Interviewer: What is the starting design, and how does it sit?

The target, a phosphoribosyltransferase from a Candidatus Bathyarchaeota archaeon: MLTSNSGFEVPSWNQVYEILLELAEQIQAEGFKPDMIVGISRGGLLPARVLSDLLEVARITSVGVEFYVGIYETNSEPCLTQQIPLSILDQKVLLVDDVVDTGKSALLIKEYLSRQGVREMRFLTLYYKPWSGIRPDFYSKETSEWIVFPWEVKETLVKLEKNSEKSNESLERAISRLTGSGVSKELVDRLLKSRSKH

The starting nanobody: QVQLVESGGGLVQAGGSLRLSCAASGSLSSVVYAGWYRQAPGKQRELVAAILSNGELDYADSVKGRFTISRDNAKNTVYLQMNSLKPGDTAVYYCNLWEVLSNIIKDYWGQGTQVTVSS

Backbone model:
Amino acid sequence: MLTSNSGFEVPSWNQVYEILLELAEQIQAEGFKPDMIVGISRGGLLPARVLSDLLEVARITSVGVEFYVGIYETNSEPCLTQQIPLSILDQKVLLVDDVVDTGKSALLIKEYLSRQGVREMRFLTLYYKPWSGIRPDFYSKETSEWIVFPWEVKETLVKLEKNSEKSNESLERAISRLTGSGVSKELVDRLLKSRSKH
Amino acid sequence: QVQLVESGGGLVQAGGSLRLSCAASGSLSSVVYAGWYRQAPGKQRELVAAILSNGELDYADSVKGRFTISRDNAKNTVYLQMNSLKPGDTAVYYCNLWEVLSNIIKDYWGQGTQVTVSS
Repeated sequence: MLTSNSGFEVPSWNQVYEILLELAEQIQAEGFKPDMIVGISRGGLLPARVLSDLLEVARITSVGVEFYVGIYETNSEPCLTQQIPLSILDQKVLLVDDVVDTGKSALLIKEYLSRQGVREMRFLTLYYKPWSGIRPDFYSKETSEWIVFPWEVKETLVKLEKNSEKSNESLERAISRLTGSGVSKELVDRLLKSRSKH
Repeated sequence: QVQLVESGGGLVQAGGSLRLSCAASGSLSSVVYAGWYRQAPGKQRELVAAILSNGELDYADSVKGRFTISRDNAKNTVYLQMNSLKPGDTAVYYCNLWEVLSNIIKDYWGQGTQVTVSS
């Protein structure tokens, strides 16, 4: 369960690339040479694609994790729903996500890879949360802030609207903090304008 | 149905030791993760130590070398040995276990045990 916090971490597209370049250098410095890169859908897809280029690893795929509420359960939990379509037997795998929150998705996938006979796996994220149960082997920064990646600004606005209905912070004030943290006010205005026309 | 009960907390002087225990009441079939977390007043909850089913261990940098996580599968119990305690270790400590059922992870939390380290 995520705890609410009042701040934002807002990496730009260029900053995300710089983070991934630095992480690729760390991977190379440790001598880890993956045979395959696996992105955890959705957040891992873009970082994985960039790392495929930077590490010169053409063999890339993804694995799906969805939140599932069973017929007899009331809480949503991550569930592995898309298996890797390629054999990973005796392969060295770099598993990639954008951030590790609880670590449940990562653990599900690590257990899956182990059962499939992977030779070695390492886990990479851009950010790490202090409450995560799983620490990545490679990450740029630990933060407790709400992270707004450049590919999810609209989704963030939707979440802020929903949170404002349940919190003492107005949507207007939350948006002001978001734009003050680096999200373009023009972009926010364009995204909100499209939602209000519904 | 499944409840986790932490014990072993209390008041201790700096430099002292405590051993926390976390016992599961109920049947757990496929535990893949056990972790100890702590939360001081006004702070975010943070991971202290974790042990995975494959034996992999992880420790927060602030406790590395001082704390040791272990588990006794026969007793379905997880331990945290805390040595060289510092006032900054003062917090409520929580046990968290993860169980895999049909490709779903369910987790369980204890209610917490207070650890207070006096200077």

Designer: All structures and binding outcomes here come from computation, and none is measured. Numbering is sequential along each chain, not an antibody scheme. The binder's CDR1 and CDR3 cover a target helix carrying K104, L107, L108 and E111, with CDR3 also reaching Y68 and E77. CDR2 and the framework lie along the target's P130 to R135 stretch.

Interviewer: The first trial is I105L, in CDR3, where isoleucine rests against target K104, L107 and L108.

Designer: It is favored by the calculation and becomes the parent. L105 touches target P78 and K104, and the binder's 105 and 103 form backbone hydrogen bonds with target P78 and L80, while some contacts with P130 and R135 go. Leucine, branching farther from the backbone, may let CDR3 settle along that strand.

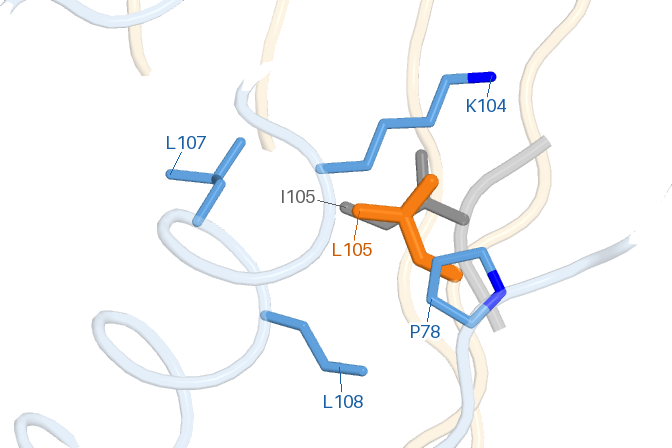
I105L near target P78, K104, L107 and L108, with the old side chain gray, the new one orange and target residues blue. Here and below, any dashes link polar atoms that lie close in one sampled model; the text goes by what most predictions agree on, which may be fewer bonds.

Interviewer: What about V32G with Y59Q? The CDR1 valine touches target L107 and E111, and the CDR2 tyrosine grazes R135.

Designer: The pair is predicted to be harmless, without gain, so the parent stays. G32 nearly loses those contacts, while Q59's backbone bonds to target R135 and binder V100 reaches E111. These changes may offset each other.

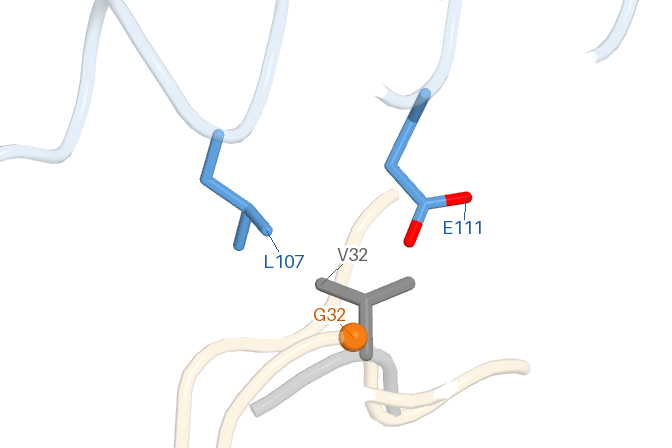
V32G near target L107 and E111.

Interviewer: Now A50I and K106P. The CDR2 alanine is just within reach of target G133, and the CDR3 lysine lies against E77.

Designer: The calculation strongly disfavors them. I50 meets target G133, but binder Y33 and L47 lose contacts nearby, and P106 only skims E77. Crowding or a constrained CDR3 backbone could be responsible.

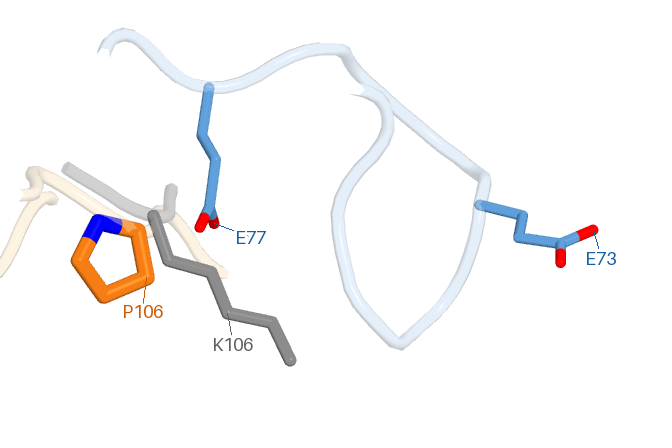
K106P near target E73 and E77.

Interviewer: And I104R with K106R? Both old residues touch target E77, and the isoleucine also touches C79.

Designer: These are predicted to be helpful, and both carry forward. Each arginine forms a salt bridge with target E77, R104 keeps C79, and binder S30 gains a hydrogen bond to E111. Long, positive side chains plausibly suit this acidic spot, though neither earns the credit alone.

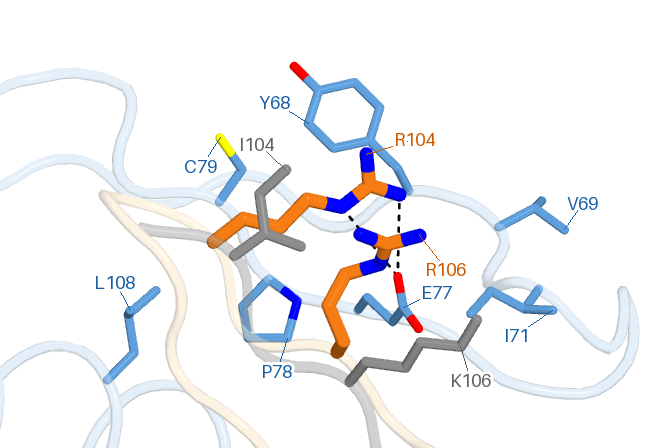
I104R and K106R near target E77, P78 and C79.

Interviewer: R104W replaces an arginine that pairs with target E77 and leans on C79.

Designer: The calculation is indifferent, so arginine stays. Tryptophan gives up the salt bridge and lies against target Y68 and C79. A broad ring can apparently substitute for the charge.

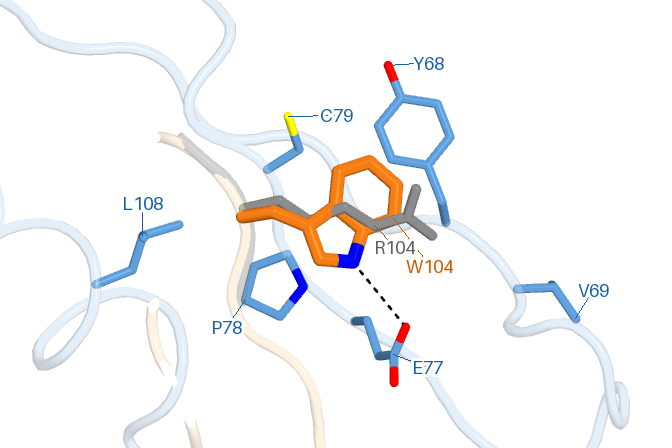
R104W near target Y68, E77 and C79.

Interviewer: How about Y33H with W98F? The CDR1 tyrosine contacts target L107 and G133, and the CDR3 tryptophan covers G103, K104 and L107.

Designer: Together they are predicted to be harmful. H33 loses target G133 and F98 loses G103. Glycines leave room for a partner to approach closely, and the smaller rings may fall short.

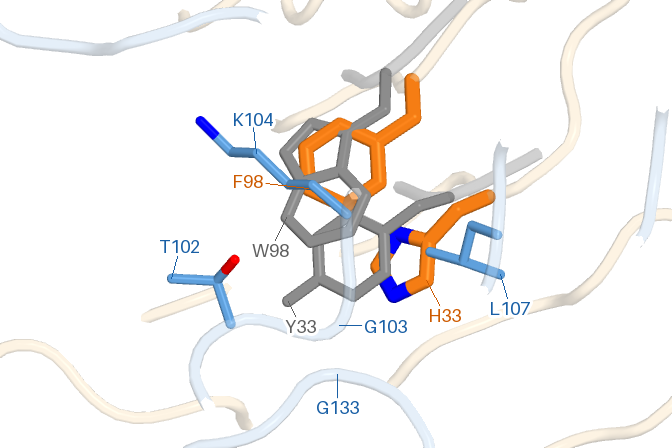
W98F and Y33H near target G103, K104, L107 and G133.

Interviewer: Next is V32I with Y108M. The valine sits on target L107 and E111, and the CDR3 tyrosine on I71.

Designer: This trial is disfavored. I32 keeps valine's partners, while M108 leaves target I71 and only brushes Y72. That lost packing is a plausible cause, but the substitutions are not separated.

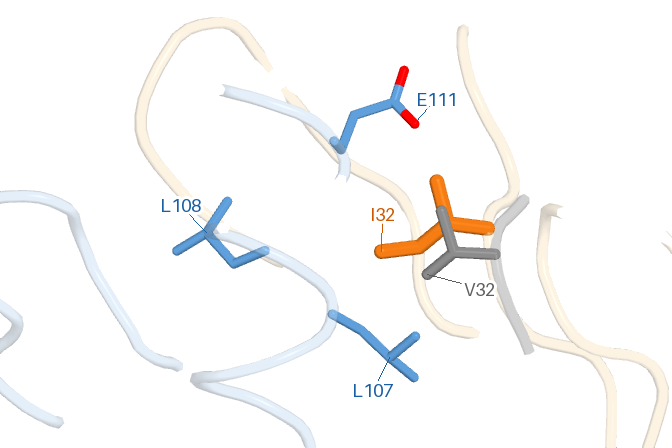
V32I near target L107, L108 and E111.

Interviewer: What does R106N do, given the arginine's salt bridge with target E77?

Designer: It is predicted to be harmful. N106 touches target I71 instead. Binder R104 also loses its bridge, and binder D107 loses hydrogen bonds to N75 and sits near the like-charged E77. The positive charge may help these acidic groups coexist.

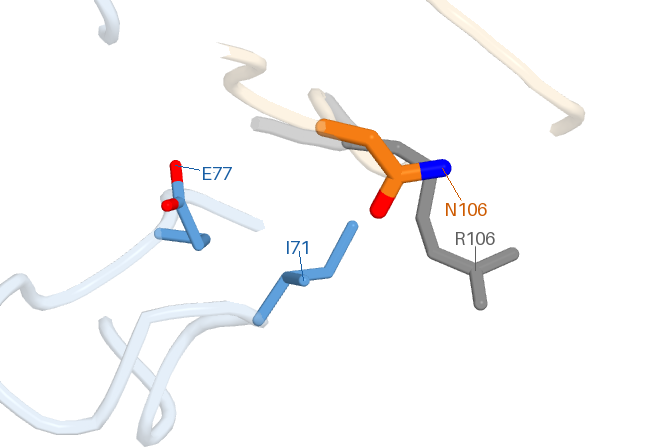
R106N near target I71 and E77.

Interviewer: Take V32R with V100Y. V32 touches target L107 and E111. V100, in CDR3, touches L108 and E111, and its backbone bonds to R115.

Designer: The calculation disfavors the combination. R32 gains a salt bridge with target E111, but Y100 retains only L108, the binder shifts, and its backbone pairing with L80 breaks. The added bulk may not fit against the helix.

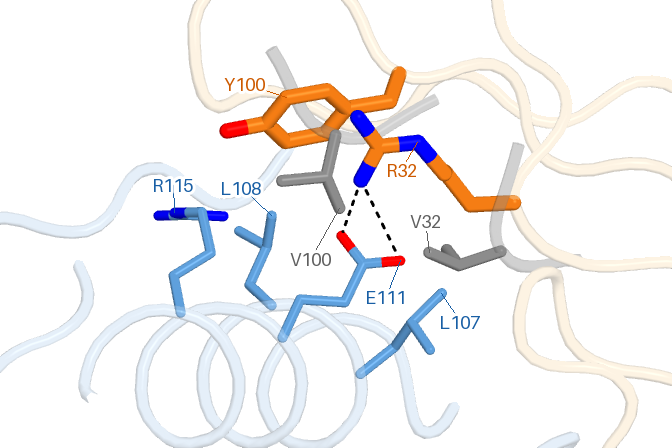
V100Y and V32R near target L107, L108, E111 and R115.

Interviewer: R104G removes the side chain that reaches target E77 and C79.

Designer: That is predicted to be harmful. Glycine makes only glancing contacts, and binder S30 loses its bond to target E111. Since tryptophan is tolerated, the cost probably reflects lost bulk or added flexibility more than charge alone.

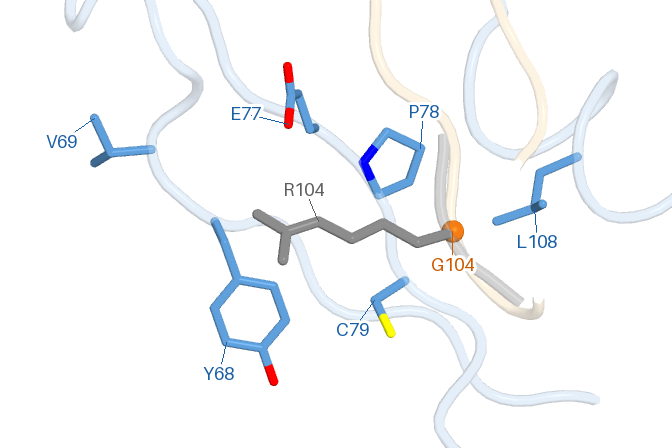
R104G near target E77, P78, C79 and L108.

Interviewer: What of Y33R with N103L? The tyrosine touches target L107 and G133. The CDR3 asparagine lies against L80 and pairs with its backbone.

Designer: The calculation favors them, and this becomes the parent. R33 keeps both contacts and adds a hydrogen bond to the backbone of target G133. L103 keeps the pairing and extends to target Q83 and Y112, where a nonpolar side chain likely fits well. Either or both could supply the gain.

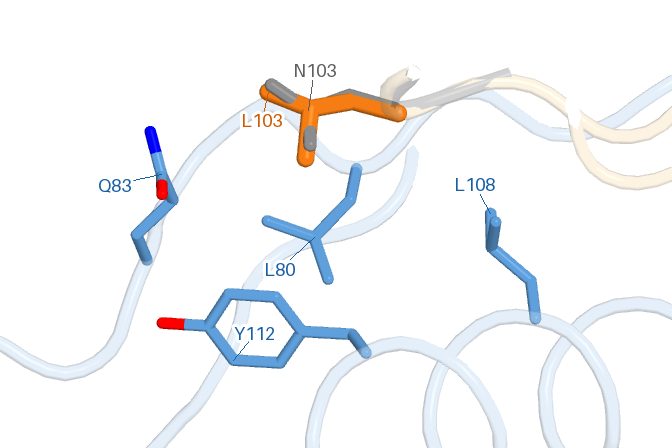
N103L near target L80, Q83, L108 and Y112.

Interviewer: Then L103G with R104I. The leucine contacts target L80, Q83 and Y112, and the arginine pairs with E77.

Designer: This is predicted to be very harmful. G103 loses its packing and backbone pairing, I104 touches target E77 and C79 without a salt bridge, and the binder moves. Earlier parents accommodate isoleucine, so I suspect the glycine, though it is not isolated.

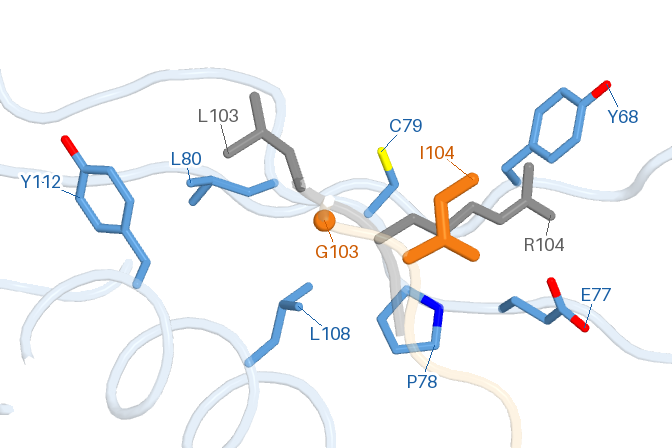
L103G and R104I near target E77, C79, L80 and Y112.

Interviewer: And R33F with Y108W? The arginine touches target L107 and bonds to G133, while the tyrosine rests on I71.

Designer: They are disfavored. F33 still touches target G133 but loses L107 and the hydrogen bond, which its ring cannot supply. W108 finds no stable partner. Either loss could matter.

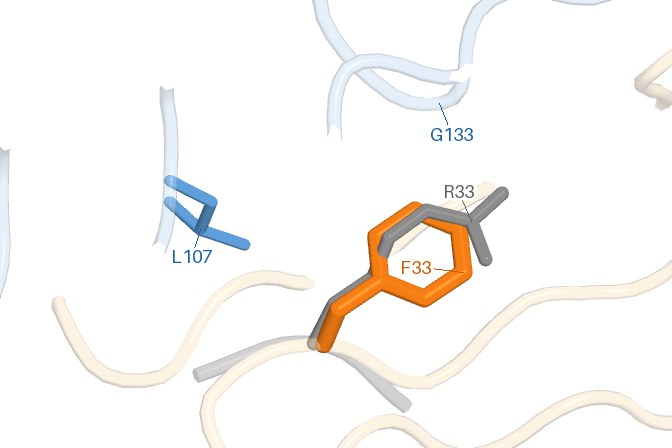
R33F near target L107 and G133.

Interviewer: Consider S29V with L105R. The CDR1 serine grazes target R115. The leucine sits among P78, K104 and L108, bonded to P78's backbone.

Designer: The calculation heavily disfavors this pair and cannot place the binder reliably, so there are no contacts to interpret. My guess is that arginine fits poorly in a largely nonpolar site beside target K104's positive charge.

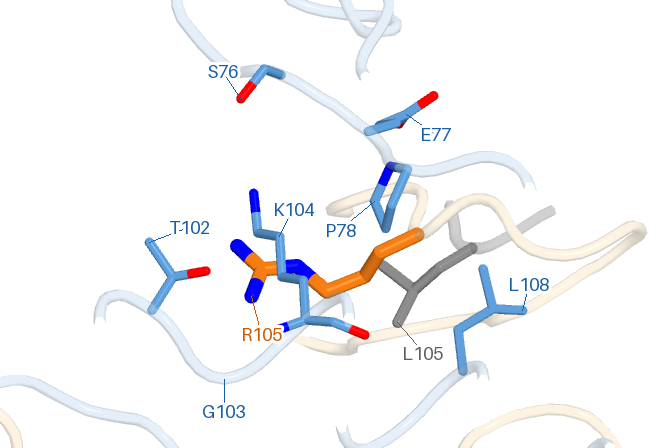
L105R, with the variant laid onto the parent's pose, near target P78, K104 and L108.

Interviewer: R33M changes only the arginine that touches target L107 and bonds to G133.

Designer: It is predicted to be harmful. Methionine keeps target L107 but loses G133. A long side chain alone seems insufficient, which suggests that arginine's polar tip matters.

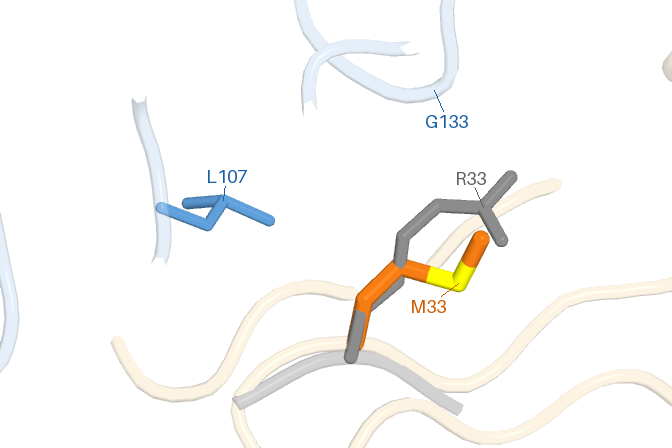
R33M near target L107 and G133.

Interviewer: How do V32P and D107P fare? The valine touches target L107 and E111. The CDR3 aspartate hydrogen-bonds to N75 and E77 and forms a salt bridge with K104.

Designer: They are strongly disfavored, and the binder's placement becomes uncertain. Proline lacks both aspartate's charge and a backbone NH, and could distort either loop, but the cause remains unresolved.

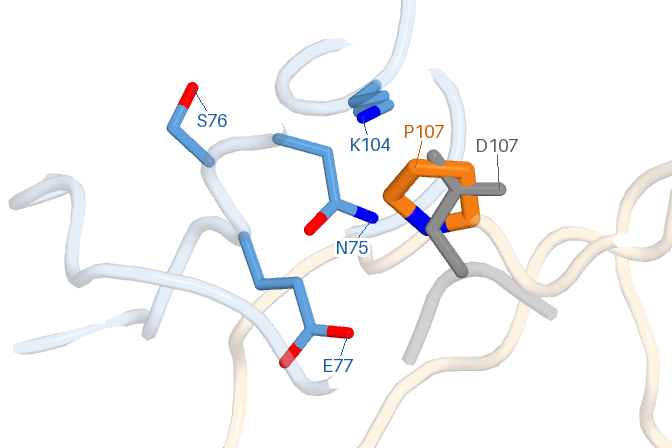
D107P, with the variant laid onto the parent's pose, near target N75, E77 and K104.

Interviewer: What about L103F, where leucine meets target L80, Q83 and Y112?

Designer: It is predicted to be neutral, so leucine stays. Phenylalanine keeps those contacts and the backbone pairing. The site seems to accept either nonpolar shape.

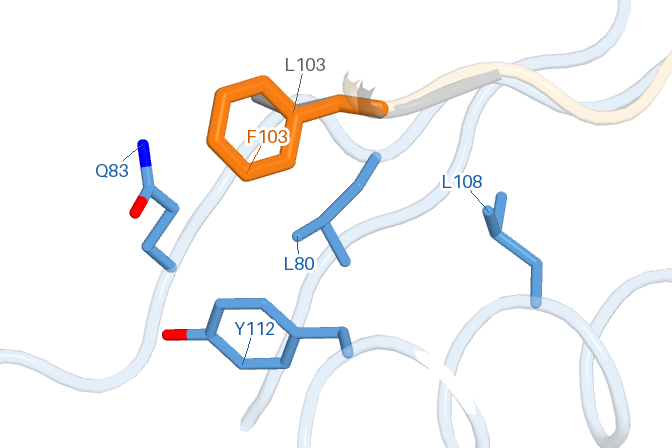
L103F near target L80, Q83, L108 and Y112.

Interviewer: Which design is best overall?

Designer: The one carrying Y33R, N103L, I104R, I105L and K106R. The calculation favors it far above the start and is confident in its interface.

Its sequence: QVQLVESGGGLVQAGGSLRLSCAASGSLSSVVRAGWYRQAPGKQRELVAAILSNGELDYADSVKGRFTISRDNAKNTVYLQMNSLKPGDTAVYYCNLWEVLSLRLRDYWGQGTQVTVSS

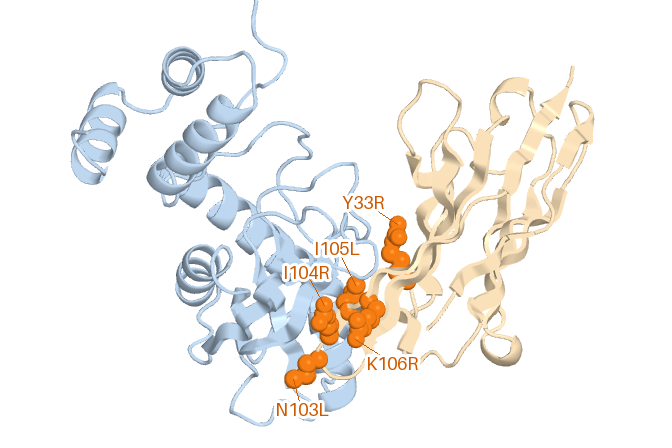
The whole final complex, target pale blue and binder pale orange, with side chains that differ from the start as orange spheres.

Interviewer: What does this target want from a binder?

Designer: The predictions favor a CDR3 whose backbone pairs with target P78 and L80, with leucine at binder 105 and leucine or phenylalanine at 103. Binder 104 suits arginine or tryptophan. Arginine is preferred to asparagine at 106, although its salt bridge does not persist in the final model. Binder R33 reaches the target's G133 backbone, V32, W98 and V100 cover the helix, D107 pairs with target K104, and Y108 rests on I71.

The predictions argue against glycine at binder 104 and methionine at 33. From paired substitutions only, they also caution against glycine at 103, arginine at 105, proline in these loops, smaller rings at 33 and 98, extra bulk at 32 and 100, and replacing Y108.